The target is a DUF5615 domain-containing protein.

Target sequence: MNIRFQADNDLKFGIVKAVRRREPAIAFASAQEAGLEGISDPDLLDRAASENRILVSHDRRTMLEHFRAHLAAGKSSPGVLIVSQGAPIGLVAEAIVYIWSLADPQELRNQAYYLPSLSRHVFAR

Starting minibinder sequence: QLSVKEVTKELRQAFEDAKKESKGDKKKIRQAMRQAIKELAKKNSTLGKIRKALGGDSDSPLIHILLIFKASEDEDELERAYREFLRQ

Structure prediction before any mutation:
Amino acid sequence: MNIRFQADNDLKFGIVKAVRRREPAIAFASAQEAGLEGISDPDLLDRAASENRILVSHDRRTMLEHFRAHLAAGKSSPGVLIVSQGAPIGLVAEAIVYIWSLADPQELRNQAYYLPSLSRHVFAR
Amino acid sequence: QLSVKEVTKELRQAFEDAKKESKGDKKKIRQAMRQAIKELAKKNSTLGKIRKALGGDSDSPLIHILLIFKASEDEDELERAYREFLRQ
């Protein structure tokens, strides 16, 4: 039951590097390594879900709109993490390591959370 | 009564100890952290209130840990982070 992560194209690579340095056992794919150049948000959500990876993104507006559509289409997801652009990289990386170490995957399934606050995103009706 | 700074320090130490003792077994780490939060909640009234509101023994330790770290060792920030979490 290991949680796995996928960075989208906009996520600062420094976050991926900091997570890997703190805990090498974490499977955190960078966008470049996954070949995500030019991928649409809906296709990225589908791919992350098929690979059982939590999608990590800076893009709170567009990504969350597409995530809502993904769920409304009856698809599932391991979850989405939205990282503030201004958040210190070390704090974000530490939070991801704690999520990897302590979270039950069911707590994150089909949910979107903000980091570092861990606020759950509530979709408007 | 421990300050949020002292709680944060103890919690980080408990996490490192749990990792070492459990050899990375996440279920054992989670259990150790739940116990550590329970003990620290007796020593800091704000954490005690948070733990009670989140359901005590049945709660996930993750939420407590991240709220504490977001507070940056400041009691008022811990209270504020908790209130923001409940508002969602």

All structures and binding outcomes described here are computed predictions, and none has been measured.

Problem: How does K19Y+S60K, in binder helices 1 and 4, compare with the starting design?

Solution: The two are about level by the score, so the start remains the running best. Y19 trades a glancing contact with target E23 for packing on target W100, while K60 loses the serine's hydrogen bond to target E107. The binder shifts, with its I63 taking over target L102 from its L62. Gains and losses may cancel.

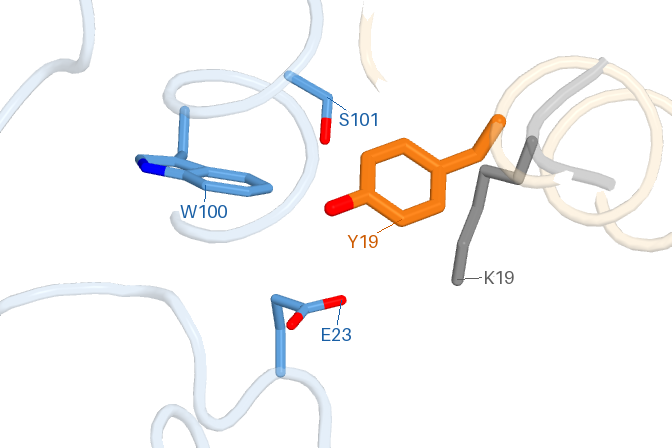
K19Y is shown with the old side chain in gray, the new one in orange, and target E23, W100 and S101 in blue. Here and below, any dashes link polar atoms that lie close in one sampled model; the text follows the consensus of the predictions, so the two can differ.

Problem: What comes of R30Y+F85M, in binder helices 2 and 5?

Solution: This candidate is inferior by the score and is dropped. Binder R30 lies against target L102 and hydrogen-bonds to its backbone, whereas Y30 only grazes it. Position 85 makes little contact either way, and binder Q88 loses its hydrogen bond to target S119. The lost bonds may explain the decline, though neither replacement is tested alone.

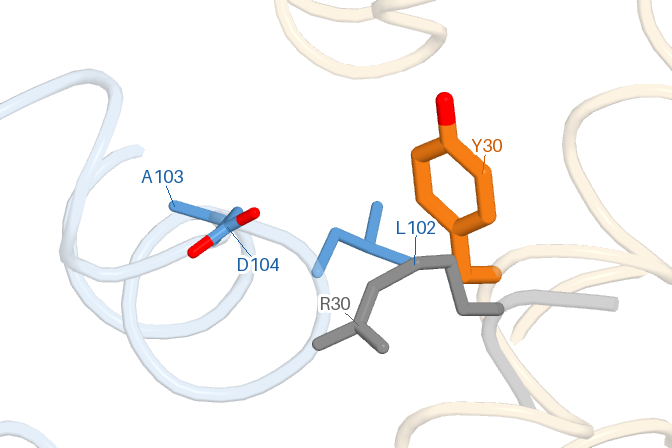
R30Y is shown with target L102, A103 and D104.

Problem: How does the binder fare with D59S+Q88K, in helix 4 and at its C-terminus?

Solution: It is superior by the score and becomes the running best. Neither residue at 59 keeps a target contact, and K88 gives up hydrogen bonds to target S119 and R120 for a light touch on target V122. Binder F69 gains target E94, while binder L62 leaves target L102. These contacts do not explain the improvement.

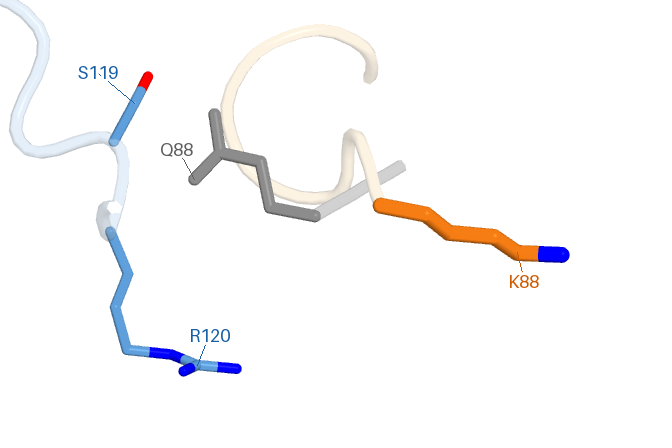
Q88K is shown with target S119 and R120.

Problem: What is the effect of L62F+I65R, both in binder helix 4?

Solution: The pair is inferior by the score and is set aside. Binder L62 rests on target Y98, I99, A103 and L118, and binder I65 also meets target Y98. Neither new residue holds a contact, suggesting that the rigid ring, the added charge or both fit this nonpolar patch poorly.

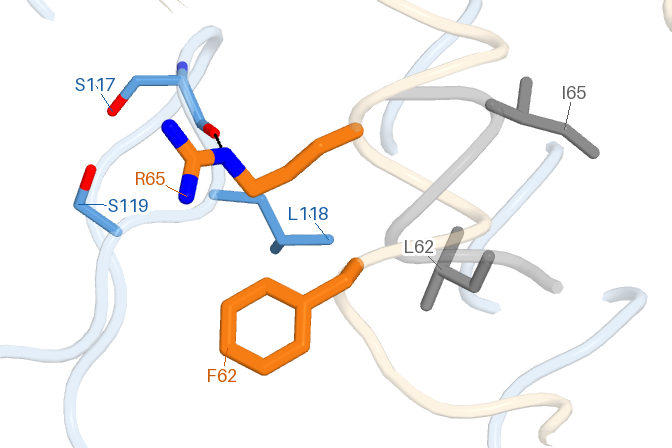
L62F+I65R is shown with target S117, L118 and S119, the old binder overlaid on the new pose.

Problem: What does R30M, in binder helix 2, do on its own?

Solution: It makes the design far inferior by the score, so R30 stays. The arginine sits against target L102, but with methionine the binder cannot be placed reliably. Methionine is also long and flexible, so arginine's charged, hydrogen-bonding tip probably matters.

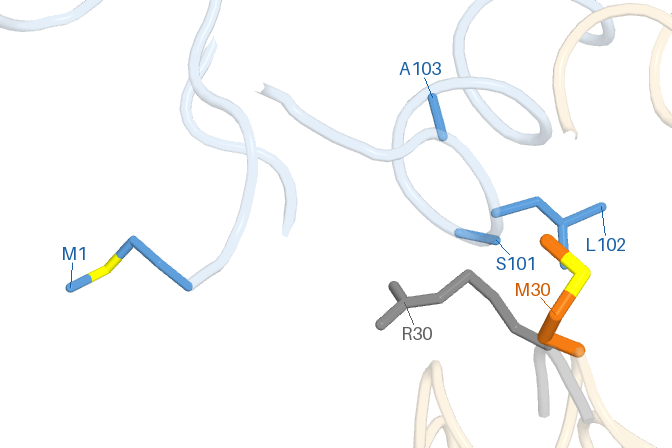
R30M is shown with target M1, S101, L102 and A103.

Problem: How does K88V, at the binder's C-terminus, compare with the running best?

Solution: The score is essentially unchanged, and K88 is kept. Valine lies against target S119, where lysine only brushes target V122. Binder I29 gains target L102, but contacts with target A103, E94 and S117 disappear, perhaps offsetting the gains.

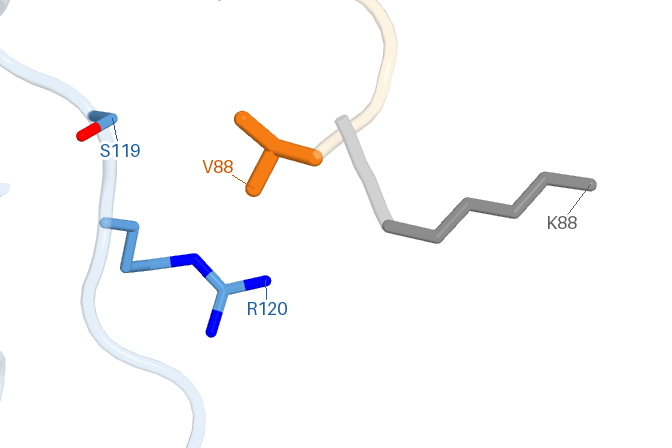
K88V is shown with target S119 and R120, the old binder overlaid on the new pose.

Problem: What follows from L66I+K70V, in binder helix 4?

Solution: Far superior by the score, this candidate becomes the running best. Binder position 66 leaves target A95 and L118 and just reaches target L102, while position 70 moves from target S117 to target Y98. The binder settles differently, with its I63 displacing its L62 on target Y98 and I99 and also meeting target L102. Branched nonpolar side chains may cover this hydrophobic helix better in the new arrangement, but the credit belongs to the pair.

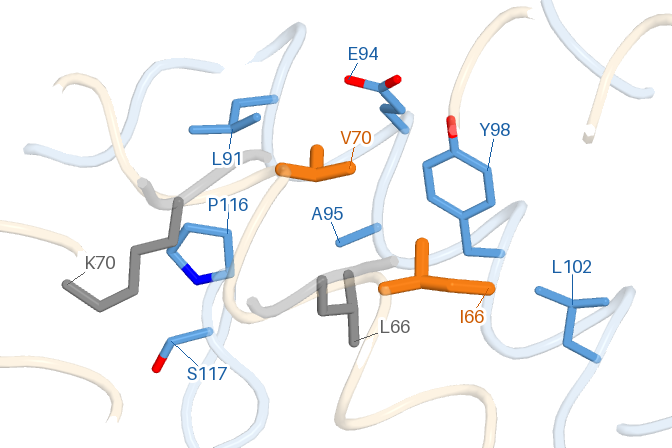
L66I+K70V is shown with target L91, E94, A95, Y98, L102, P116 and S117.

Problem: Where does F15V+K88W, in binder helix 1 and at the C-terminus, leave the design?

Solution: It is far inferior by the score and is discarded. Binder F15 spans target V97, Y98, S101 and L102, while K88 hardly reaches target V122. The candidate has no dependable modelled placement. Losing the broad aromatic ring is a plausible cause, although the bulky tryptophan may contribute.

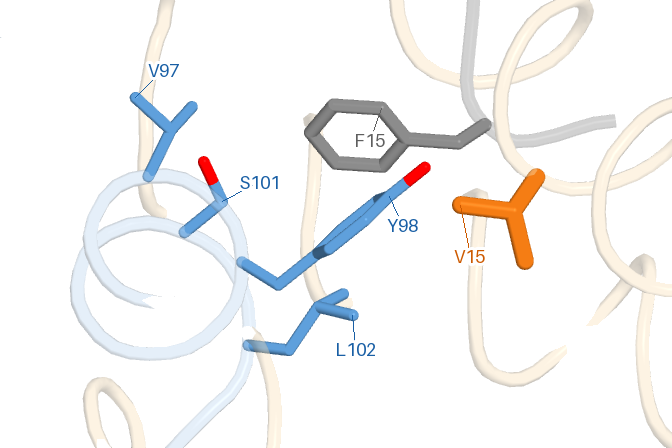
F15V is shown with target V97, Y98, S101 and L102, the candidate overlaid on the earlier pose.

Problem: What happens with M33Q, in binder helix 2?

Solution: The result is far inferior by the score, and M33 stays. Both side chains only skim target L102, yet binder H64 loses target Y113 and binder A71 loses target P116. The direct contacts do not explain so large a drop; a polar amide may disturb packing that supports the interface.

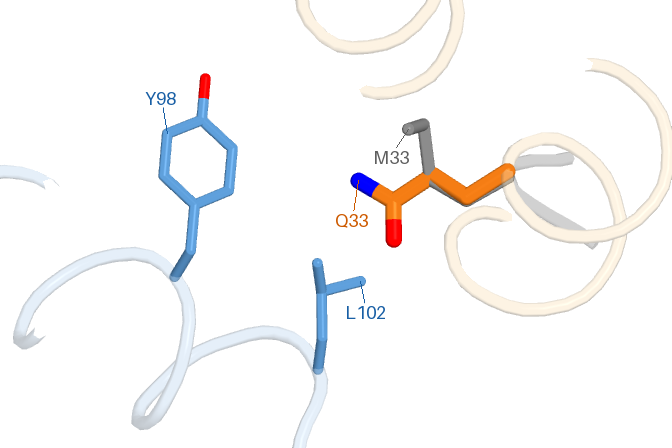
M33Q is shown with target Y98 and L102.

Problem: How does H64M+K88E, in binder helix 4 and at the C-terminus, perform?

Solution: By the score it is far inferior, so neither replacement is kept. Binder H64 lies against target Y113 and L118, whereas M64 has no lasting contact. E88 hydrogen-bonds to target S119, but the binder shifts and its L62 reclaims target Y98 and I99 from its I63. This partial return to the earlier arrangement may outweigh the new bond.

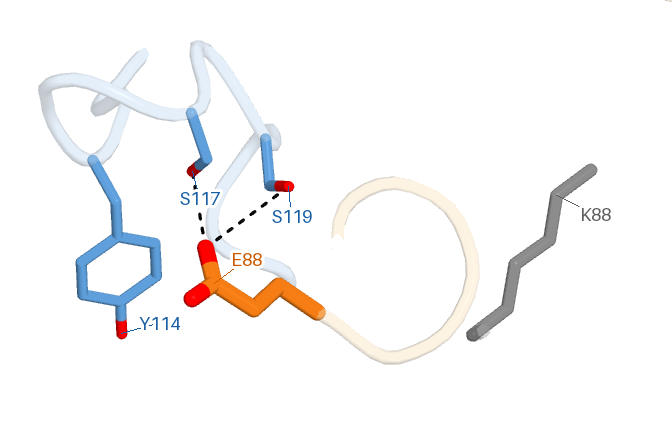
K88E is shown with target Y114, S117 and S119, the old binder overlaid on the new pose.

Problem: What does S60L, in binder helix 4, do on its own?

Solution: It is superior by the score and joins the running best. Serine has no stable contact at this stage, while leucine nestles against target E107, L108 and Y113 and hydrogen-bonds to that glutamate through its backbone. Binder S59 now engages target A103, D104 and E107. The larger nonpolar side chain seems to anchor this end of the helix, outweighing contacts lost by binder H64 and A71.

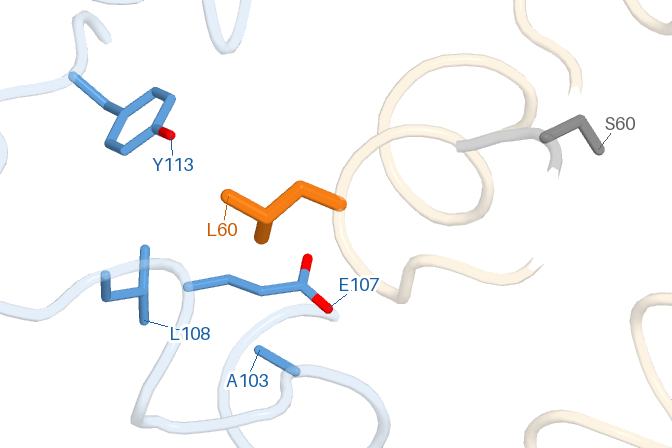
S60L is shown with target A103, E107, L108 and Y113, the old binder overlaid on the new pose.

Problem: What comes of I29L+L67I, in binder helices 2 and 4?

Solution: The candidate roughly ties by the score and is not adopted. Binder L29 keeps target L102 and adds target S101, while binder I67 keeps target A95 and L118 but loses target Y98. Exchanging these isomers preserves size and hydrophobicity, which may be why little changes.

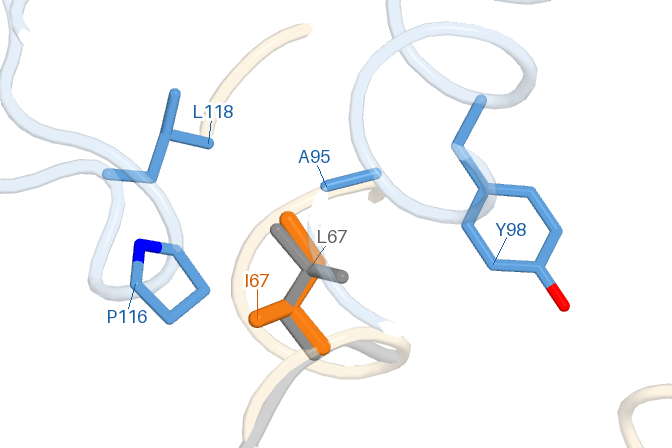
L67I is shown with target A95, Y98, P116 and L118.

Problem: How does the binder fare with S59K+L60D, in helix 4?

Solution: It is far inferior by the score, and the running best stands. Binder S59 hydrogen-bonds to target D104 and E107, and binder L60 covers target E107, L108 and Y113. With both replaced, no trustworthy complex emerges. Lysine may be too long for the serine's site, and aspartate would put a negative charge near target E107.

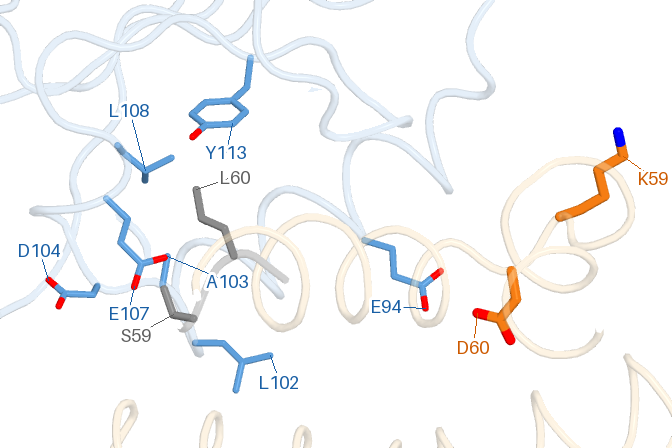
S59K+L60D is shown with target E94, L102, A103, D104, E107, L108 and Y113, the candidate overlaid on the earlier pose.

Problem: What is the effect of Y82F+F85Y, in binder helix 5?

Solution: The score hardly moves, and the pair is not carried forward. Neither position holds a target contact before or after, so removing one hydroxyl and adding another probably leaves the interface alone.

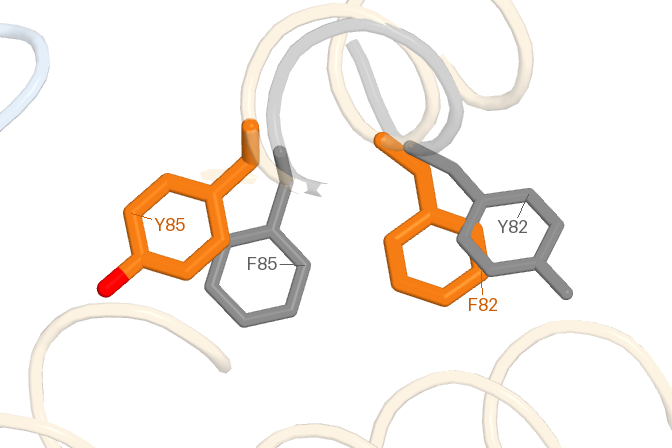
Y82F+F85Y is shown, with no target residue near enough to draw.

Problem: Where does I29T+L60A, in binder helices 2 and 4, leave the design?

Solution: This pair proves far inferior by the score and is dropped. Binder T29 only grazes target L102, against which isoleucine packs, and A60 loses the leucine's hold on target E107, L108 and Y113. Both replacements remove nonpolar surface, and either could drive the decline.

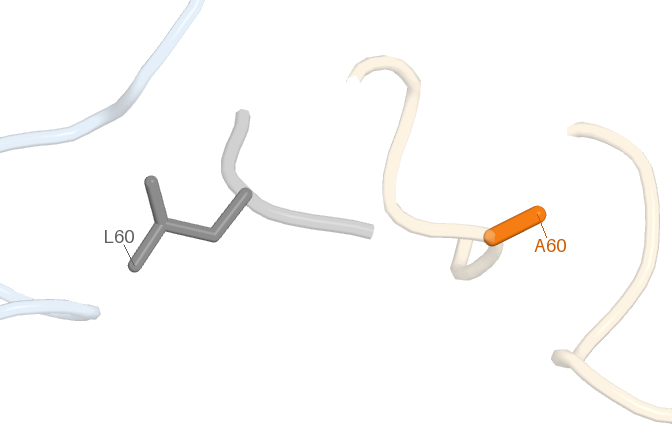
L60A is shown with the old binder overlaid on the new pose and no target residue near enough to draw.

Problem: What follows from R12G+I63E, in binder helices 1 and 4?

Solution: Far inferior by the score, the candidate is set aside. Glycine removes the salt bridge to target E94. Binder I63 contacts target Y98, I99, L102, A103 and L118, of which E63 retains only the last. The binder shifts, and its S59 loses hydrogen bonds. Burying a carboxylate in this patch is probably costly, though the missing salt bridge may also count.

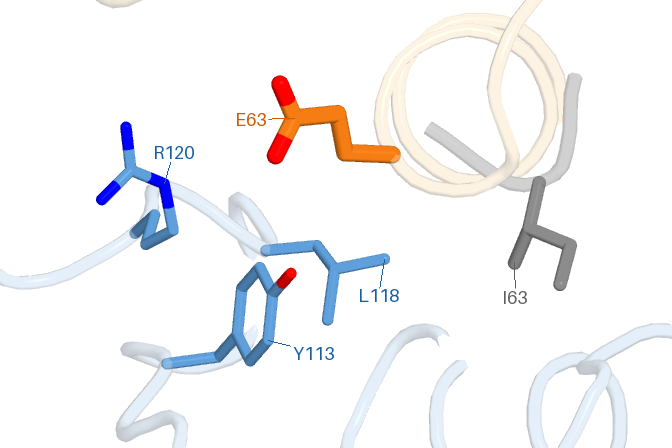
I63E is shown with target Y113, L118 and R120, the old binder overlaid on the new pose.

Problem: How does S59E+L60D, in binder helix 4, perform?

Solution: It is inferior by the score and is not kept. Both positions let go of the target, losing their hydrogen bonds and packing around target E107. The two new carboxylates may be repelled by target D104 and E107, and aspartate cannot supply leucine's nonpolar surface.

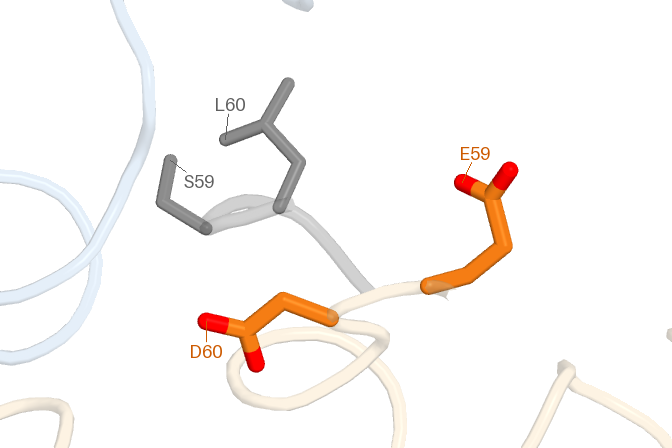
S59E+L60D is shown with the old binder overlaid on the new pose and no target residue near enough to draw.

Problem: What happens with S59V+L62F, in binder helix 4?

Solution: By the score this candidate is far inferior, so the running best holds. Binder V59 keeps target A103 and its own backbone bond to target E107, but loses the other hydrogen bonds to target D104 and E107. Binder F62 loses the leucine's faint contact with target L102. The missing hydroxyl may matter, although L62F also appears in an earlier inferior candidate.

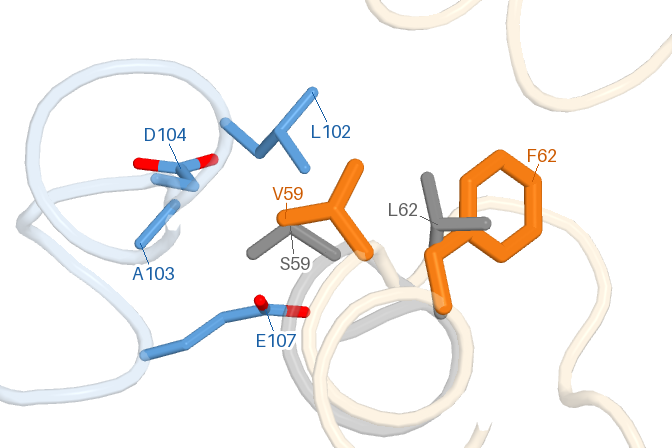
S59V+L62F is shown with target L102, A103, D104 and E107.

Problem: How does R83K, in binder helix 5, compare with the running best?

Solution: They are about equal by the score, and R83 stays. The replacement preserves the positive charge, and neither side chain steadily contacts the target.

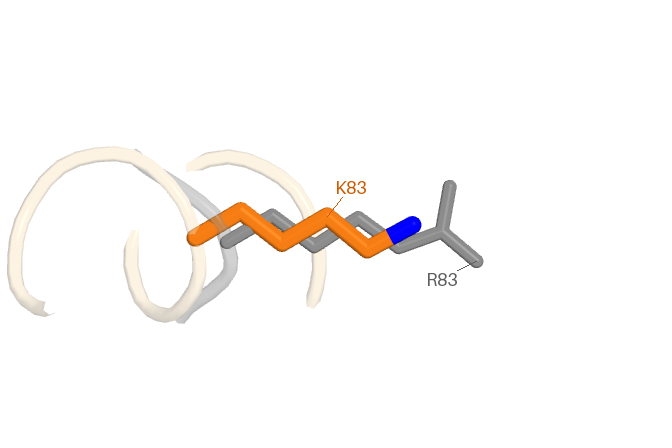
R83K is shown, with no target residue near enough to draw.

The overall best carries D59S+S60L+L66I+K70V+Q88K. It is far superior to the start by the score, and its interface is predicted with confidence.

Final sequence: QLSVKEVTKELRQAFEDAKKESKGDKKKIRQAMRQAIKELAKKNSTLGKIRKALGGDSSLPLIHIILIFVASEDEDELERAYREFLRK

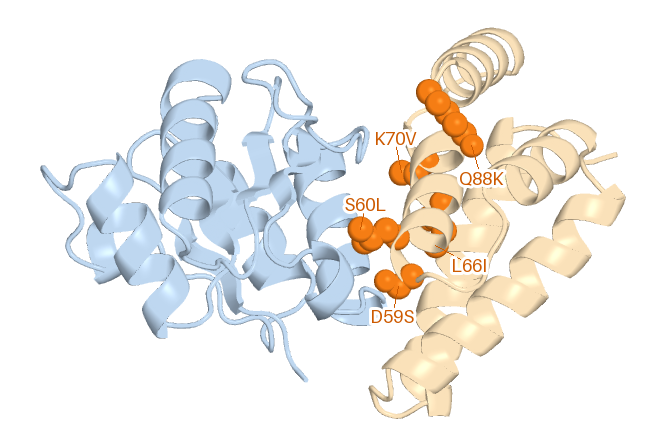
The whole final complex is shown with the target in pale blue, the binder in pale orange, and side chains that differ from the start as orange spheres.

The predictions favor a binder whose helix 4 presents a largely aliphatic face to the target. Binder I63 and L67 cover the patch around target Y98 and L118, and binder L60 reaches target L108 and Y113. Binder I66 and V70, introduced together, end up against target Y98 and E94 respectively, with binder A71 on target L91. From the other helices, aromatic F15 and aliphatic I29 meet target L102, and methionine is preferred to glutamine at binder position 33.

Around this core, the predictions favor well-placed polar groups: a small hydrogen-bonding S59 beside target D104 and E107, H64 by target S117 and L118, and R30 at the backbone of target L102. Binder R12 and K19 form salt bridges with target E94 and E23 respectively, and binder K26 hydrogen-bonds to the target backbone.

The predictions disfavor replacing binder R30. Judging from paired replacements, they also disfavor charges at binder positions 59, 60 and 63, small side chains at 15 and 60, and phenylalanine at 62. Conservative replacements in helix 5 make little difference to predicted binding.